The target is a phosphohistidine phosphatase from Gammaproteobacteria.

Target sequence: MECVFVRHGEASWEAATDAERSLTPAGEAHARAAARWLSEHWQPNLILVSPYRRAQQTAAEFLGCYSGVSRKNHPSLTPDSSLQKLEQAIDDAGVERLLLIGHNPLFSNSISWFCGDDMREVMAPASLALIELPVVCRDAGRLRWLRHAPDYSQIASCQ

Starting nanobody sequence: QVQLVESGGGVVQPGRSLRLSCAASGFTLSLGPVGWYRQAPGKQRELVASIEDIDDYKNYADSVKGRFTISRDNSKNTMYLQMNSLKPEDTAVYYCATVKPINGRLKFYWGQGTQVTVSS

Predicted complex (target, then binder):
């Protein structure tokens, strides 16, 4: 199983609630660049996305680049979720290539969770991380690459 | 009770530097988003720089990138704004702020402001 984790793009604090925070123009541009790059190199079977607005706006850029890919909102991808709930959502998805769109610190902590405690990588807004999971469990993964906005052709980290 | 107190403002010539400080009480700056905002006369308050989460990701307005640096010293519960290469358009009242969700709604906490004036 391959999982690509996407941290939502940069978001504004000009909102009534945390769930309603929108992407900034820079966040939208970075999400668009991430989506264009990823669509040229990798294809999901399913997209799971946090119901929070900033994650939904990030997902819209990816959906614009992929045709025929289902998207589901999932509460295990919200900021208040846990690594155990996230792992269960990945396992329950039952697909070969899963795209996940969510938040820190959960997504940065997912790299350590799946790839080993010595893998302490930090995802920036609109970062992409590809993790190979032969089995969906802690320490069973390998970080294929981590890529940051704005130049997704450069690998920031790998195993 | 959250309380934020700014200091370090003043009058300086273009090209000079200032360092603003924001001392916090009733709130731990390392635990949440914190930032500097400014308001020039006749303009809306704008974000200058922020630290968004505990991973210390920093964000800057385009107008200050490369000139301003936000930082925090968790041992002093104090946030800083280093302002280099100051320009007349940087003249404003500078506010430190933090934001907390309360019952799902964002509540902002503001300092009193410190005046920065850049003039020849």
């Amino acid at each position: 199983m391959e999982c690509v984790f996407v941290r939502h793009g940069e978001a504004s604090w000009e909102a009534a609630t945390d769930a309603e925070r929108s992407l900034t123009p820079a966040g939208e541009a970075h999400a668009r660049a991430a989506a264009r790059w990823l669509s040229e190199h990798w294809q999901p079977n399913l997209i799971l996305v946090s119901p929070y607005r900033r994650a939904q706006q990030t997902a819209a850029e990816f959906l614009g680049c992929y045709s025929g890919v289902s998207r589901k909102n999932h509460p295990s991808l919200t900021p208040d979720s846990s690594l155990q709930k996230l792992e269960q959502a990945i396992d329950d998805a039952g697909v070969e290539r899963l795209l996940l769109i969510g938040h820190n610190p959960l997504f940065s902590n997912s790299i350590s969770w799946f790839c080993g405690d010595d893998m302490r990588e930090v995802m920036a807004p609109a970062s992409l991380a590809l993790i190979e999971l032969p089995v969906v469990c802690r320490d069973a993964g390998r970080l294929r690459w981590l890529r940051h906005a704005p130049d997704y052709s450069q690998i920031a980290s790998c195993q | 009770q959250v309380q934020l107190v700014e200091s370090g403002g003043g009058v300086v010539q273009p090209g000079r530097s200032l360092r603003l400080s924001c001392a916090a009480s009733g709130f731990t700056l390392s635990l949440g988003p914190v930032g500097w905002y400014r308001q020039a006369p006749g303009k809306q308050r704008e974000l200058v720089a922020s630290i968004e989460d505990i991973d210390d990701y920093k964000n800057y307005a385009d107008s200050v990138k490369g000139r301003f640096t936000i930082s925090r010293d968790n041992s002093k519960n104090t946030m800083y704004l280093q302002m280099n290469s100051l320009k007349p358009e940087d003249t404003a009242v500078y506010y430190c702020a933090t934001v907390k969700p309360i019952n799902g709604r964002l509540k902002f906490y503001w300092g009193q402001g410190t005046q920065v004036t850049v003039s020849s």

Every structure and every effect on binding described here is computed, not measured in an experiment.

Q: Compared with the starting nanobody, our first baseline, does the V99→H variant have improved binding?

A: No, predicted binding declines, and V99 stays. This CDR3 valine rests against target W13, whereas the histidine variant cannot be placed reliably on the target. A larger, more polar side chain may fit poorly beside the tryptophan ring.

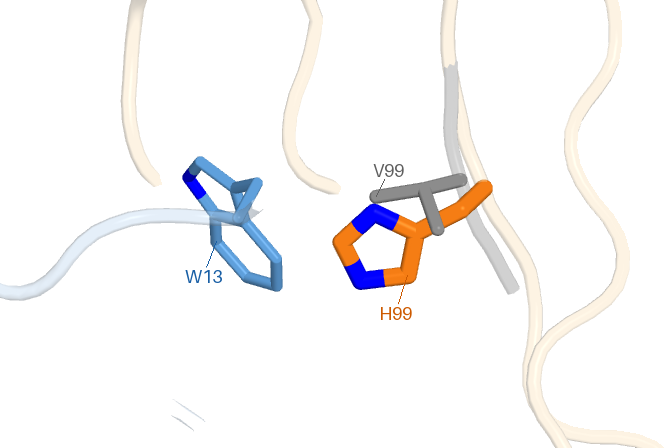
V99→H laid onto the earlier design's pose, with the old side chain gray, the new one orange and target W13 blue. The close-ups each come from a single predicted structure, whose polar contacts are dashed; a bond that most other predictions lack is treated as absent in the text.

Q: Does the N59→S variant lose or gain affinity relative to the baseline?

A: It gains predicted affinity and becomes the baseline. Asparagine and serine at this CDR2 position both only graze target E10, so the contacts do not explain the gain.

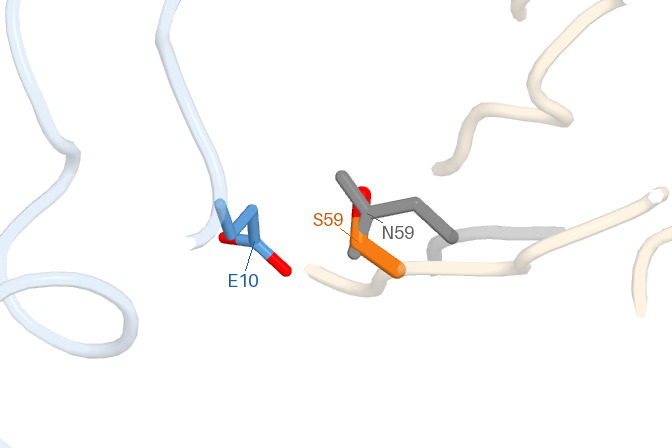
N59→S beside target E10.

Q: Does Y57→M undermine what the baseline already does well?

A: Yes, it is predicted to undermine binding severely. In CDR2, Y57 hydrogen-bonds to target E10 and lies against target A124 and P125. With methionine, no dependable pose emerges. It is hydrophobic but has neither a flat ring nor a hydroxyl, and both may matter here.

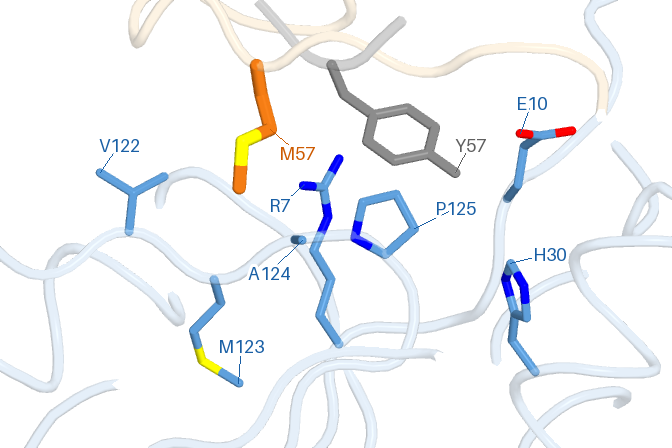
Y57→M among target residues including E10, A124 and P125.

Q: What consequence does Y57→H have for binding?

A: Modelled binding becomes weaker, and the variant's placement is uncertain. Histidine keeps an aromatic ring, perhaps why it costs less than methionine, but it may be too short to reach target E10 as tyrosine does.

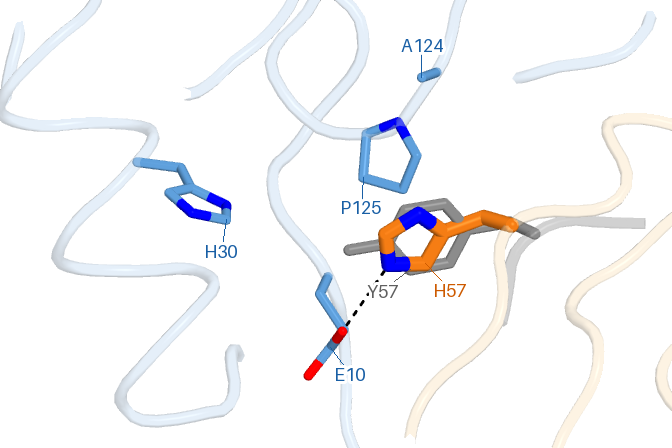
Y57→H with target E10, H30, A124 and P125.

Q: Would the Y57→Q variant outperform the baseline?

A: No, it is predicted to underperform by a wide margin, so Y57 stays. Again there is no trustworthy pose to inspect. Glutamine can donate hydrogen bonds, which suggests that this ability alone cannot replace a tyrosine seated against target A124 and P125.

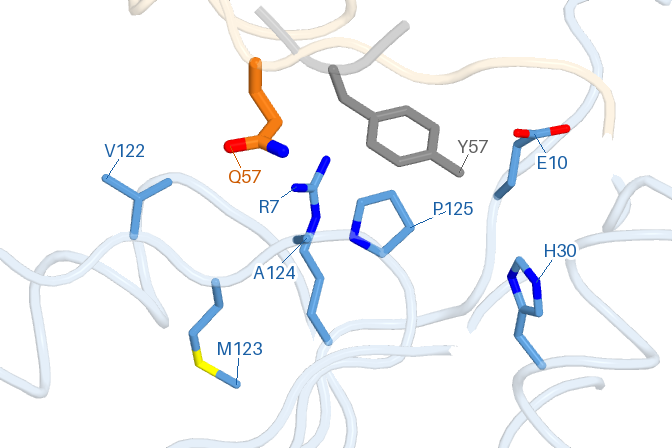
Y57→Q among target residues including E10, A124 and P125.

Q: Would P101→I hurt how the nanobody sticks to the target?

A: No, it is expected to help greatly, and it joins S59 in the baseline. The CDR3 proline has no lasting contact with the target, while isoleucine settles against target D18. Even a charged residue offers carbon atoms for a nonpolar neighbour to lean on. The added contact may explain the gain, though removing proline could also let the loop adjust.

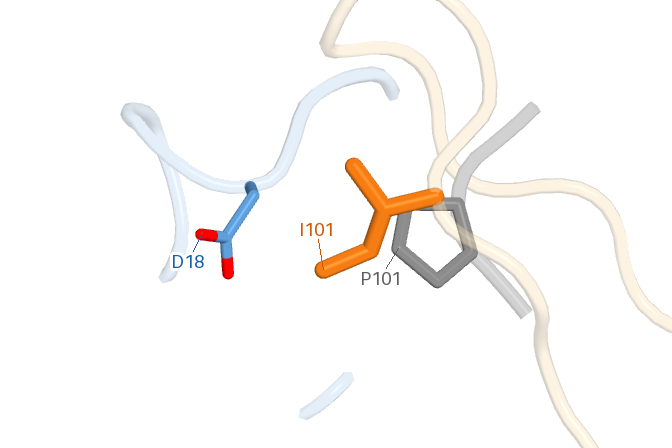
P101→I beside target D18.

Q: Compared with this baseline, does the G104→N variant have improved binding?

A: No, computed binding declines, and the glycine stays. Binder G104, in CDR3, makes a backbone-to-backbone hydrogen bond with target D18. Asparagine loses it and only brushes target A16, T17 and D18, although binder S59 gains a hydrogen bond to target E10. Glycine may permit a backbone shape that asparagine holds less easily.

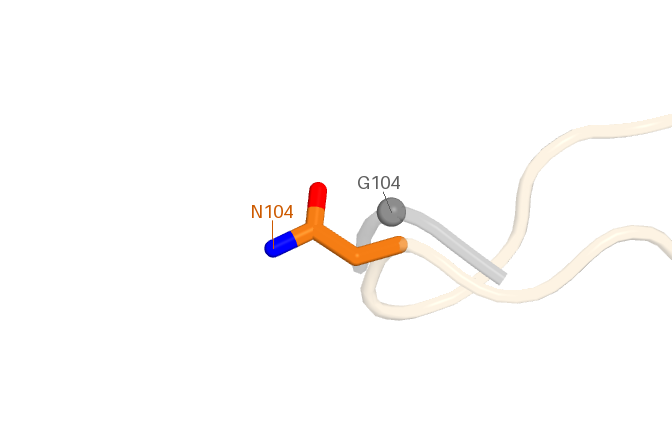
G104→N, with no target residue near enough to be drawn.

Q: Does the L106→N variant lose or gain affinity?

A: It loses a great deal of predicted affinity and is set aside. In CDR3, L106 nestles among target W13, A15, A16, T17, D18 and R21, and its backbone hydrogen-bonds to that of A16. Asparagine keeps that bond, still touches A16 and T17, and adds hydrogen bonds to the target backbone at A15, T17 and D18, but it no longer meets W13 or R21.

CDR2 shifts too. Binder E52 gains a salt bridge with target R21, binder D55 a hydrogen bond to target N104, and binder Y57 contact with target A124. Meanwhile Y57 loses its hold on target E10, and binder I54 leaves target P105. Polar groups must shed water to bond at an interface, so the new bonds probably fail to repay the lost contacts.

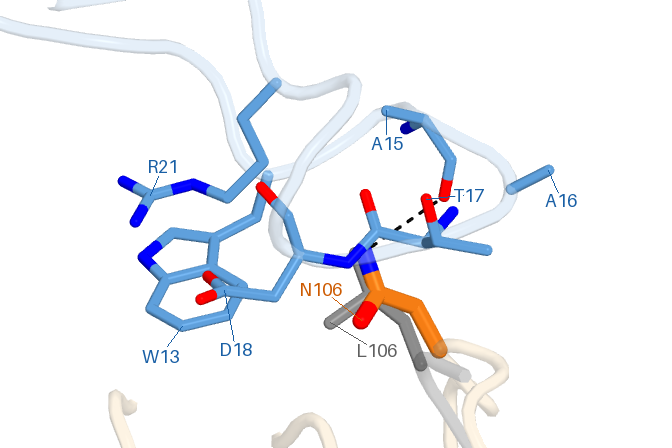
L106→N with target W13, A15, A16, T17, D18 and R21.

Q: Does D55→G undermine what the baseline does well?

A: No, it builds on it, with better predicted binding, and is carried forward. The CDR2 aspartate forms a salt bridge with target R7, whereas glycine only skims target V122. However, binder I54 now presses against V122, and binder S59 hydrogen-bonds to target E10. Glycine may let its neighbours settle in a way that outweighs the salt bridge.

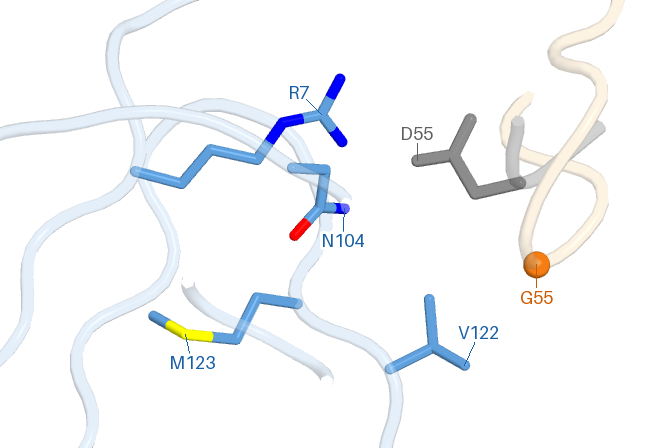
D55→G with target R7, N104, V122 and M123.

Q: What consequence does L106→Y have for binding?

A: Predicted binding becomes much weaker. Leucine fits against target W13, A15, T17, D18 and R21, but the tyrosine variant finds no reliable pose. Its long, rigid ring may be too much for this space.

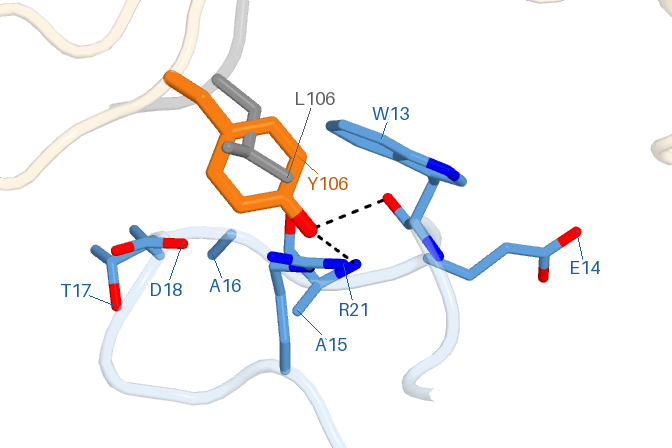
L106→Y with target W13 through D18 and R21.

Q: Would the L106→D variant outperform the baseline?

A: No, it falls far short in the prediction, and L106 stays. Its placement is too uncertain to give new contacts. Aspartate would plausibly give up leucine's nonpolar surface while bringing a negative charge close to target D18.

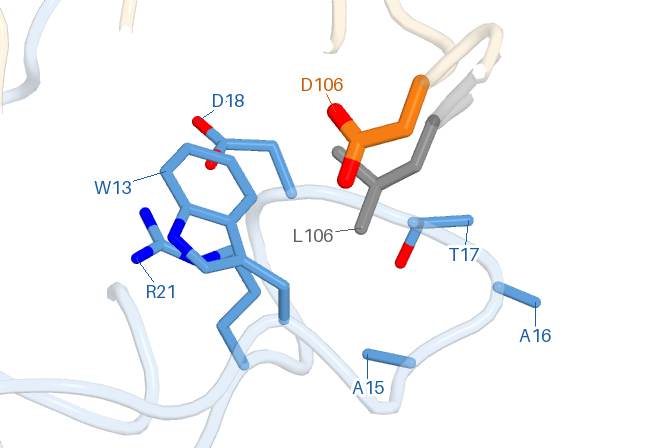
L106→D laid onto the earlier design's pose, with target W13, A15 through D18 and R21.

Q: Would F108→D hurt how the nanobody sticks?

A: Yes, it is predicted to hurt badly, so F108 is kept. This CDR3 phenylalanine lies against target W13, and the aspartate variant has no convincing pose. A small, charged group is probably a poor substitute for an aromatic partner to tryptophan.

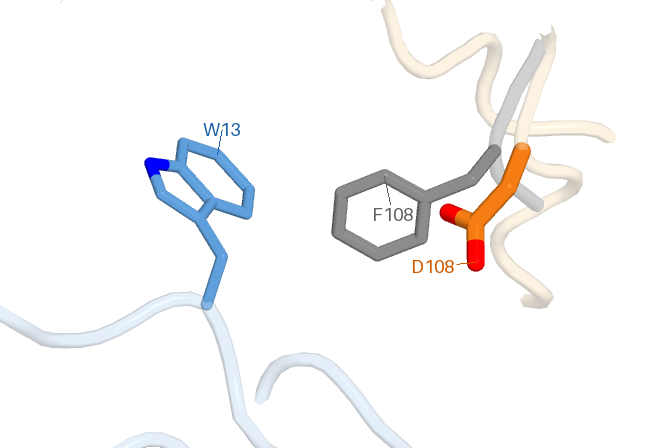
F108→D laid onto the earlier design's pose, beside target W13.

Q: Compared with the baseline, does the V99→G variant have improved binding?

A: No, modelled binding declines sharply, with no dependable pose, and V99 remains. Glycine removes the side chain that meets target W13 and may also loosen CDR3. Taken with the histidine result, this suggests that the position needs a compact hydrophobic group.

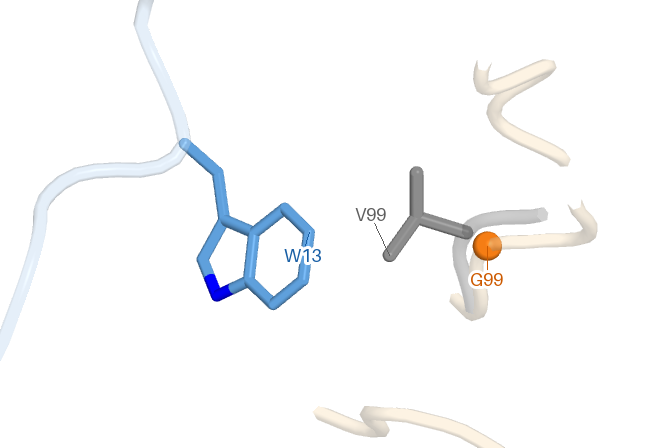
V99→G laid onto the earlier design's pose, beside target W13.

Q: Does the E52→S variant lose or gain affinity?

A: It loses predicted affinity heavily, so E52 stays. In the baseline, this CDR2 glutamate forms a salt bridge with target R7. Serine makes no persistent contact, and binder I54 also parts from target P105. Reaching the arginine probably takes glutamate's length and charge, which may matter all the more with binder D55 gone.

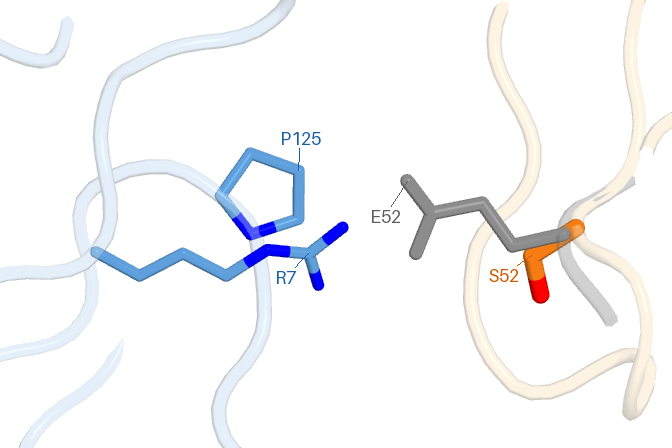
E52→S with target R7 and P125.

Q: Does Y57→A undermine what the baseline does well?

A: Yes, the computed loss is large, and tyrosine is retained. Y57 hydrogen-bonds to target E10 and lies against both E10 and P125. Alanine scarcely reaches P125, and binder I54 loses contact with target V122. The ring therefore seems both to grip the target and to support its own loop.

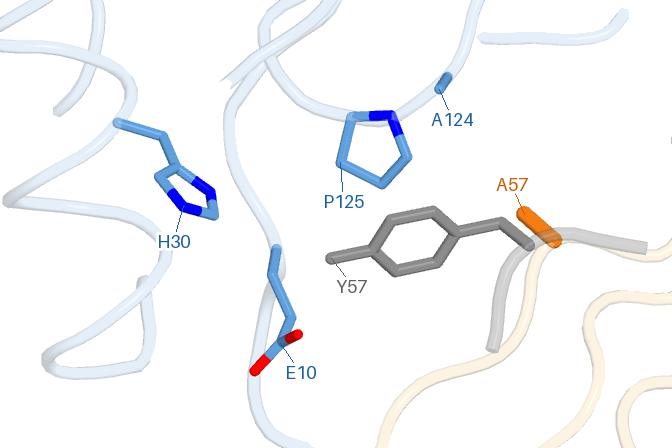
Y57→A with target E10, H30, A124 and P125.

Q: What consequence does S59→N have for binding?

A: Predicted binding becomes weaker, so S59 stays. Serine hydrogen-bonds to target E10 in this baseline, while the restored asparagine touches E10 without that bond. The small hydroxyl may be better placed for the carboxylate, although serine is also preferred in the earlier comparison, where no such bond appears.

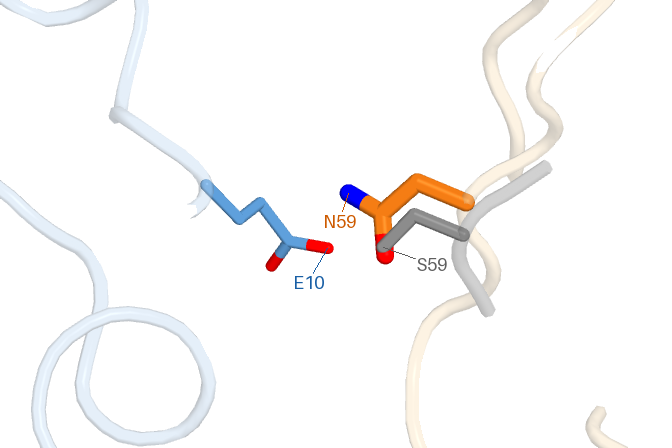
S59→N beside target E10.

The best design overall is D55→G/N59→S/P101→I. It is predicted to bind far better than the starting nanobody, and its interface is modelled with confidence.

Final sequence: QVQLVESGGGVVQPGRSLRLSCAASGFTLSLGPVGWYRQAPGKQRELVASIEDIGDYKSYADSVKGRFTISRDNSKNTMYLQMNSLKPEDTAVYYCATVKIINGRLKFYWGQGTQVTVSS

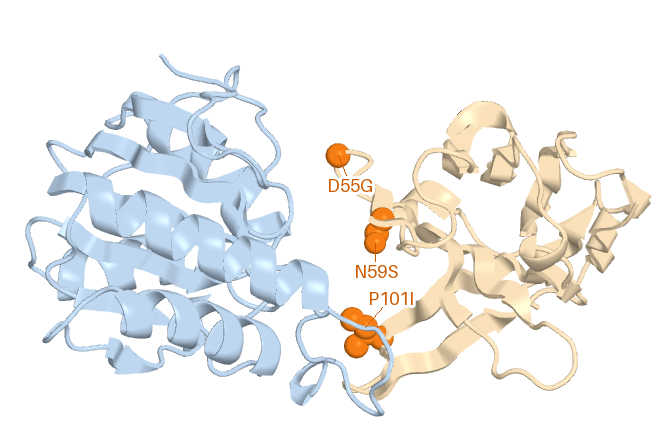
The whole final complex, with the target pale blue, the binder pale orange and the side chains that differ from the start as orange spheres.

So what does this target want from a binder? Around target W13, the predictions favor hydrophobic side chains of suitable size: compact V99, branched L106 and aromatic F108. Binder P33 also touches W13, though it is untested. Along the neighbouring stretch, they favor isoleucine at binder position 101 against target D18, with backbone hydrogen bonds from binder G104 to target D18 and from binder L106 to target A16.

In CDR2, they favor acidic E52 opposite target R7, the ring and hydroxyl of Y57 against target P125 and E10, and small, polar S59 beside E10. Glycine is preferred to aspartate at binder position 55, with binder I54 lying against target P105 and V122.

They argue against putting polar or charged groups beside target W13, stripping the side chain from binder position 99, placing tyrosine at 106 or asparagine at 104, and giving up E52 or Y57. Extra hydrogen bonds or salt bridges do not ensure better predicted binding when they come at the cost of a close fit.